# Mutating a nanobody against a bacterial DRTGG domain protein

The target was a bacterial DRTGG domain protein.

Target sequence: MKVSEICSLIEGVVVIGESRLDDEVEYAFASDLMSDVLTVKIQNFILLTGLCNIQSVRTAEMSDVPYMIVCRNKQVTPDMLEIAEESNIVIICTQYSLFRCAGLLYSNGLKPVY

Starting nanobody, numbered sequentially rather than by an antibody scheme: EVQLVESGGGLVQPGGSLRLSCAASGYTVDDANNGWYRQAPGKGREFVAAITADGGTFYADSVKGRFTISRDNSKNTVYLQMNSLRAEDTAVYYCAAVIRGKYVKLYWGQGTQVTVSS

Modelled complex:
Amino acid sequence: MKVSEICSLIEGVVVIGESRLDDEVEYAFASDLMSDVLTVKIQNFILLTGLCNIQSVRTAEMSDVPYMIVCRNKQVTPDMLEIAEESNIVIICTQYSLFRCAGLLYSNGLKPVY
Amino acid sequence: EVQLVESGGGLVQPGGSLRLSCAASGYTVDDANNGWYRQAPGKGREFVAAITADGGTFYADSVKGRFTISRDNSKNTVYLQMNSLRAEDTAVYYCAAVIRGKYVKLYWGQGTQVTVSS
């Protein structure tokens, strides 16, 4: 599924990383616990989180996961954008909850990491 | 105060063309990421096109080759040229801006109706 299609499915807004919109993503991982994200062994997944801070973007950077959905209309900070821009990470914001985003993506063919 | 005002919507026949305008105030369009989203009746809002501060352009697959996003920095305006219009393009079209400040803020216009009907 293309990142642009994922964005539309969750009624998201692209905050940064528009060059990633044509990328294909097969897997999704939903977590507010960044230590769990660091243990995921595959790299081609989209991260769904309600955690909107510099740590969540640094975790995506460290895991080489360039796709993030930030749930519940959380506000992205300039520090987060700096990291995302440098590492070419797409950030999509949505008003939907973590569960609703996960459900929509799973029901529409994204695979669980485990 | 940031404001986005869309114009150029209307009724058009299939295969026709429209040009949407988004007049921006309170920021400079080449200092922000600007985009177009649309919402058809009974459906969720979907991504259409984006233009980044550095001038890169990006499109949803459903509109590639038919729609062109552009901007005129002297008029502080973002455009969406829509060609080869189809019935499925019928929606309210919204201009959006992503502006950096203390927090990243999202601004929306009021929307302009596009109706493609024979």

All structures and mutation effects described here were predicted by computer and assessed at the binding interface, not measured.

## Trial 1: V98I and R100P

Together, V98I and R100P in CDR3 were predicted to destabilize the complex. In the parent, V98 packed against target V15, while R100 lay against target L81 and formed a salt bridge with E85 on the same helix. The larger I98 reached target V13 as well as V15, but P100 made no lasting contact. Losing the arginine's charge and reach was a plausible cause, although the mutations were not tested separately.

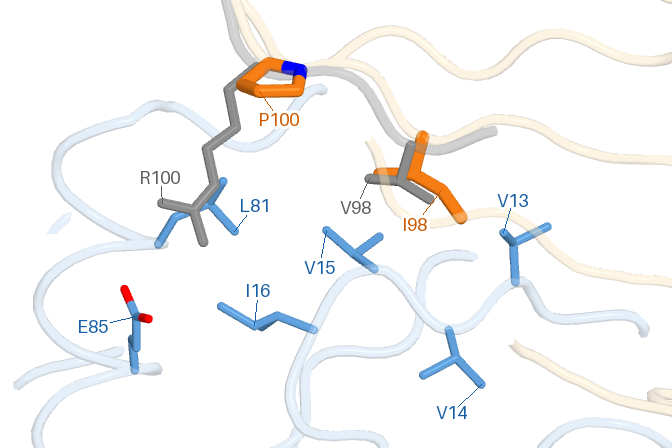
V98I and R100P near target V13, V15, L81 and E85, with old side chains in gray, new ones in orange and target residues in blue. Here and below, any dashes link polar atoms that lie close in one sampled model; some don't hold up in repeat predictions, and the text doesn't count them.

## Trial 2: N33D

The CDR1 mutation N33D was predicted to be very harmful. N33 had donated a hydrogen bond to target E18, and with aspartate there the complex could no longer be modelled reliably. Aspartate resembles asparagine in shape, but it lacks the amide donor and probably repelled the glutamate.

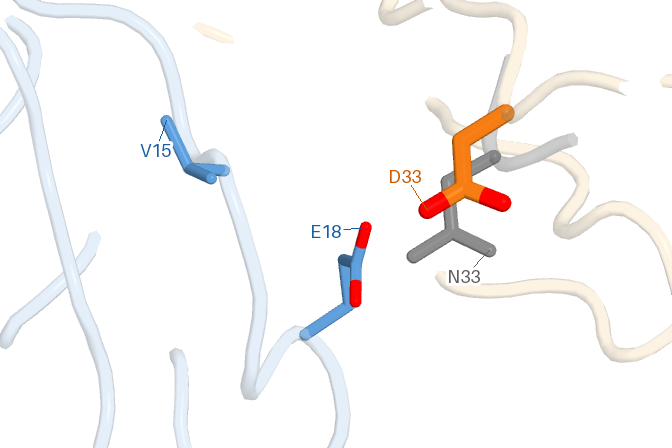
N33D with target V15 and E18.

## Trial 3: K102E

K102E, in CDR3, was predicted to stabilize the complex. Lysine and glutamate alike only grazed target P78, so direct contacts did not explain the gain. The K102E design became the parent.

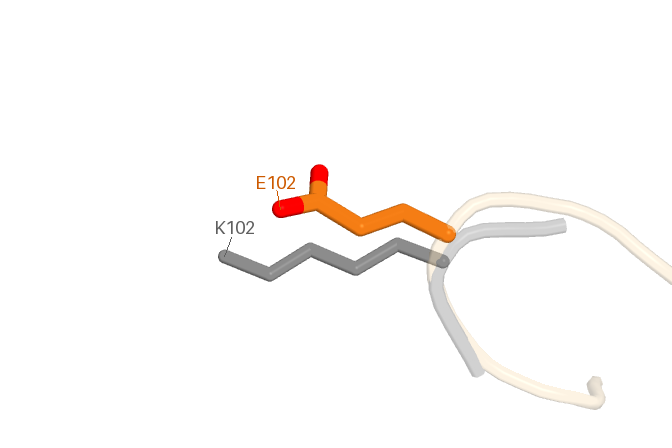
K102E, with no target residue close enough to be drawn.

## Trial 4: G101E and E102Y

Combining G101E and E102Y in CDR3 left predicted stability about the same. E101 lost the glycine's faint contact with target P78, and Y102 brushed that proline much as glutamate had. This part of the loop seemed to give the target little to hold, and the parent was kept.

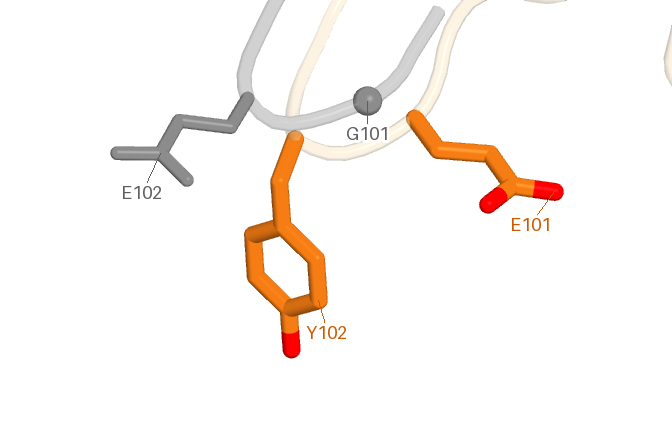
G101E and E102Y, with no target residue near enough to show.

## Trial 5: V98A

Shortening CDR3 residue 98 with V98A was predicted to be harmful. Valine had packed against target V15, which alanine hardly reached. New packing appeared elsewhere, between binder N33 and target E18 and between binder Y103 and target Q75 and T77. It apparently could not make up for the hydrophobic contact lost on the target's strand.

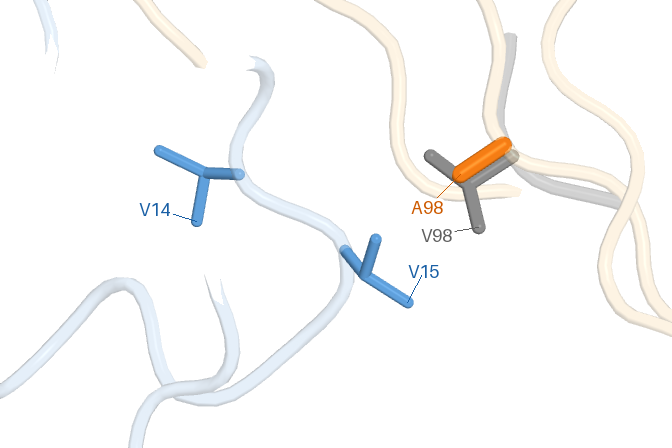
V98A beside target V14 and V15.

## Trial 6: T52S and F58Y

The CDR2 pair T52S and F58Y was predicted to be harmless but brought no gain. Without threonine's methyl group, S52 kept only a light touch on target E18. Y58 rested against target E18 and S19 as phenylalanine had. A neutral pair can mean either that neither mutation matters or that their effects cancel. The parent stayed in place.

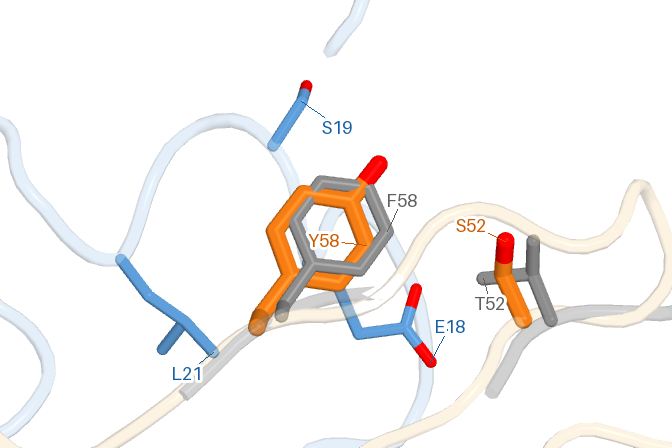
T52S and F58Y with target E18, S19 and L21.

## Trial 7: Y103L

Y103L, in CDR3, made little difference to predicted stability. The parent's tyrosine only skimmed target P78, and leucine skimmed both Q75 and P78. An aromatic ring therefore seemed unnecessary here, though leucine offered no advantage and was not adopted.

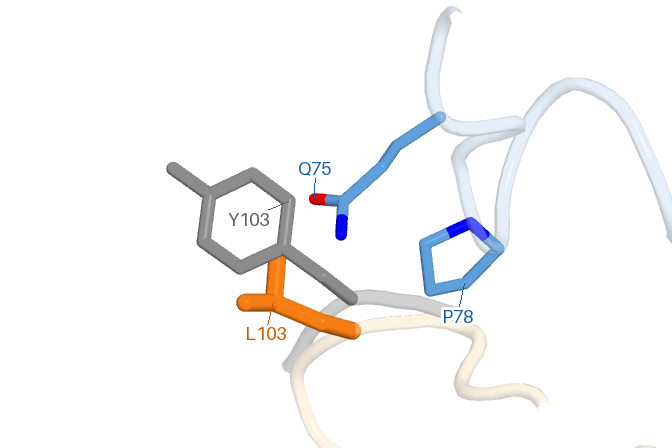
Y103L next to target Q75 and P78.

## Trial 8: G101T

The CDR3 mutation G101T was predicted to be neutral. Like glycine, threonine made only marginal contact with target P78. The loop accepted a branched side chain, suggesting that it did not depend on glycine's flexibility at this position. The parent was unchanged.

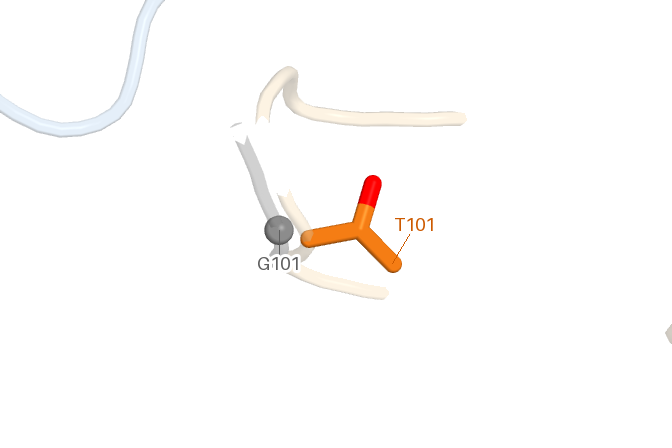
G101T, with no target residue within drawing range.

## Trial 9: Y103R

Y103R was predicted to destabilize the complex severely. Where tyrosine had grazed target P78, arginine packed against Q75. Elsewhere, the binder's framework K64 no longer lay near the like-charged target K2. Neither change looked damaging, so the contacts left the loss unexplained. A long, positively charged side chain may have suited this part of CDR3 poorly.

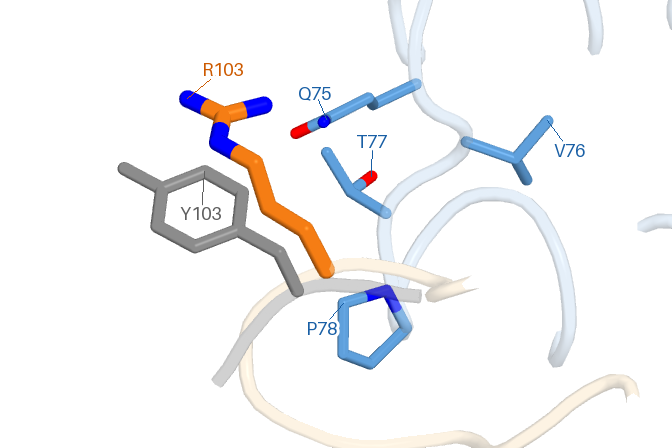
Y103R alongside target Q75, V76, T77 and P78.

## Trial 10: F58L and Y103N

Pairing F58L in CDR2 with Y103N in CDR3 was predicted to be very harmful. No dependable binding arrangement emerged, so the new contacts could not be read. In the parent, F58 had packed against target E18 and S19, whereas Y103 scarcely met P78. That made loss of the flat ring at 58 a reasonable suspect, but the asparagine could also have contributed.

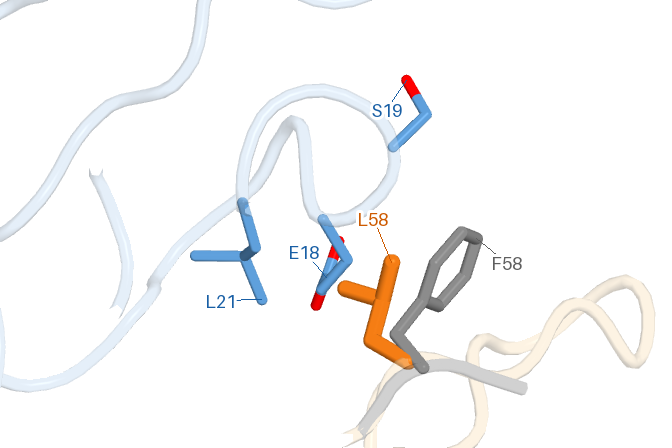
F58L, with the variant laid onto the parent's pose, near target E18, S19 and L21.

## Trial 11: R100L and V104F

A large destabilization was predicted for R100L with V104F, both in CDR3. L100 could not form arginine's salt bridge to target E85 and only brushed L81. V104 had packed against target V76 and L81; F104 lay against V15 and V76 instead, with a backbone hydrogen bond to V76. The pair thus gave up most of the loop's hold on the helix bearing L81 and E85. That probably caused the loss, though the share of each mutation was unknown.

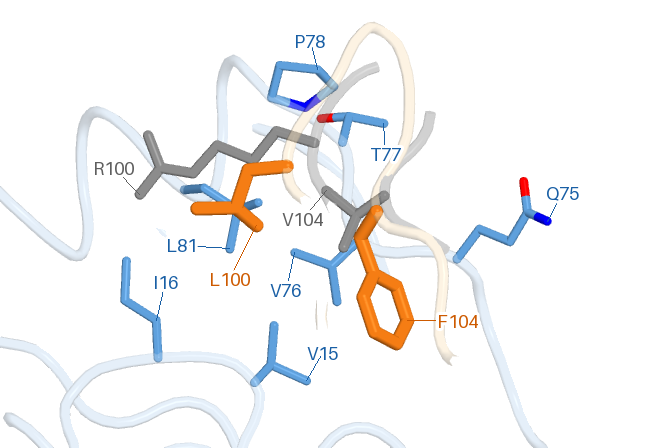
R100L and V104F among target V15, V76, T77, P78 and L81.

## Trial 12: K105V

K105V, in CDR3, was predicted to be harmless, with no clear benefit. Lysine had made only glancing contact with target Q75, and valine made none that persisted. The side chain seemed to contribute little to the interface, and the parent retained its lysine.

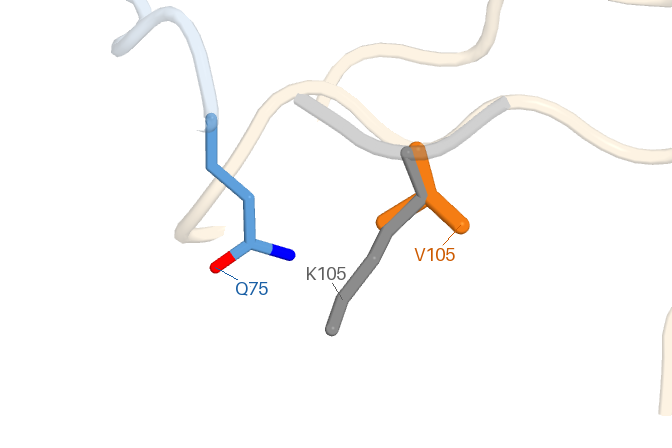
K105V near target Q75.

## Trial 13: F58Y

On its own, F58Y in CDR2 was predicted to be helpful. Tyrosine preserved the ring's packing against target E18 and S19, and binder Y103 gained packing against target Q75 and T77. The added hydroxyl may have suited the polar surface, although no new hydrogen bond appeared.

Trial 6 had included this mutation on the same parent without benefit, which suggested that T52S had cancelled the gain by loosening contact with target E18. F58Y joined K102E in the new parent.

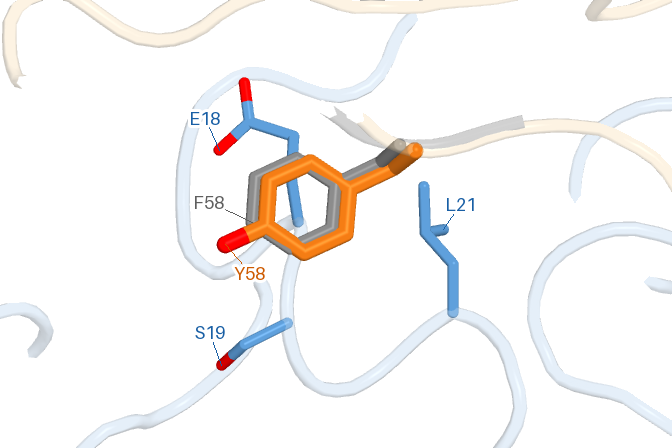
F58Y with target E18, S19 and L21.

## Trial 14: V104M

The CDR3 mutation V104M was predicted to destabilize the complex. Methionine kept valine's packing against target V76 and L81 and its backbone hydrogen bond with V76, and it also reached V15. The contacts alone did not account for the loss. Since phenylalanine had also extended to V15 in a variant that fared badly, this site may have fitted compact valine better than larger side chains.

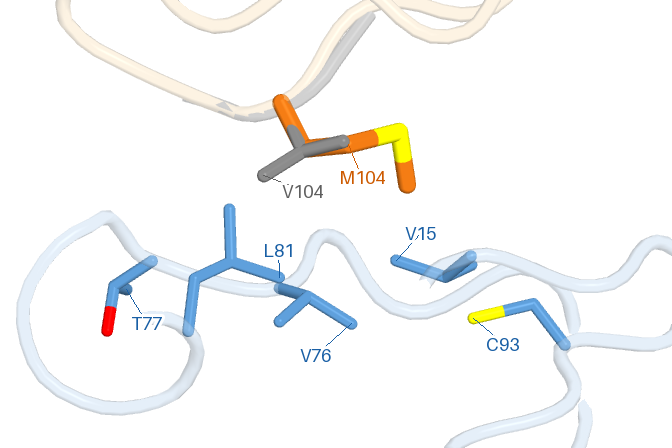
V104M surrounded by target V15, V76, T77 and L81.

## Trial 15: N34H and Y103T

N34H in CDR1 and Y103T in CDR3 were together predicted to stabilize the complex. Neither asparagine nor histidine at 34 made lasting contact with the target. T103 gave up tyrosine's packing against target Q75 and T77, touching Q75 and P78 only lightly.

The gains appeared at neighboring binder residues. N33 now packed against target E18, and V104 added packing against target T77 and P78 while losing its backbone hydrogen bond with V76. The loops may have settled into a closer fit, but neither mutation could be credited alone. Both were carried into the new parent.

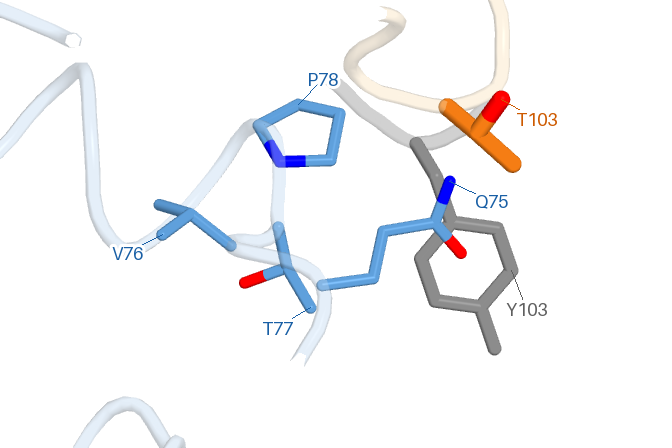
Y103T beside target Q75, V76, T77 and P78.

## Trial 16: V98G

V98G, in CDR3, was predicted to be very harmful. With no side chain, residue 98 lost its hold on target V15. Binder R100 also lost its salt bridge to target E85, and binder V104 left target T77 and P78, although it regained the backbone hydrogen bond with V76. Glycine did more damage than alanine had in an earlier parent, suggesting that valine both covered V15 and helped position the loop.

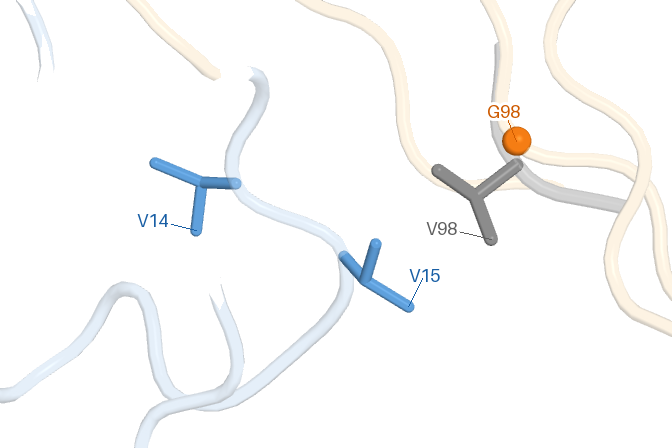
V98G with target V14 and V15.

## What the predictions favored for this target

The best design came from trial 15 and carried N34H, F58Y, K102E and Y103T. Its complex was modelled with confidence and predicted to be far more stable than the starting one.

Final sequence: EVQLVESGGGLVQPGGSLRLSCAASGYTVDDANHGWYRQAPGKGREFVAAITADGGTYYADSVKGRFTISRDNSKNTVYLQMNSLRAEDTAVYYCAAVIRGETVKLYWGQGTQVTVSS

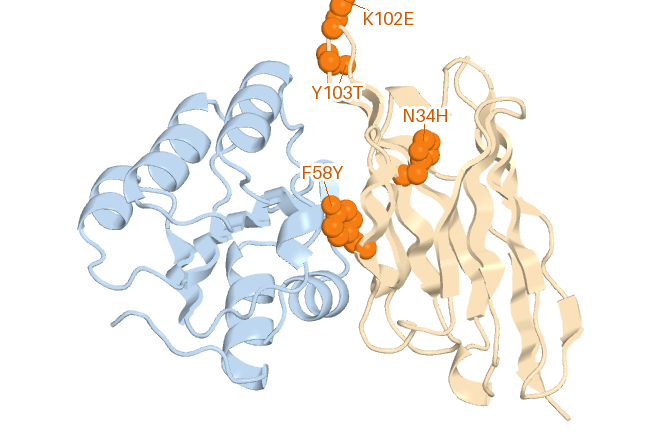
The final complex, with the target in pale blue, the binder in pale orange and side chains that differ from the start as orange spheres.

The predictions favored compact hydrophobic side chains at binder positions 98 and 104, with valine covering target V15 from the first and V76, T77, P78 and L81 from the second. Arginine at 100 supplied packing on target L81 and a positive partner for E85. Both variants that replaced it fared worse, though each carried another mutation.

Around target E18 and S19, the models preferred a neutral hydrogen-bond donor at binder 33, tyrosine at 58 and, by inference, threonine at 52. Binder positions 101, 102 and 105 lay at the margin and tolerated substitution, with glutamate preferred to lysine at 102. Position 103 accepted tyrosine, leucine or, alongside H34, threonine.

The remaining contacts were never tested by mutation. Binder Y37, L106 and W108 packed against target V13, binder E46 and F47 met the surface around target S8, and binder D61 and K64 formed salt bridges with target K2 and D22, respectively.

The predictions argued against a negative charge at binder 33, a smaller side chain at 98, a larger one at 104 and arginine at 103. They also counselled caution in giving up the arginine at 100 or the aromatic ring at 58.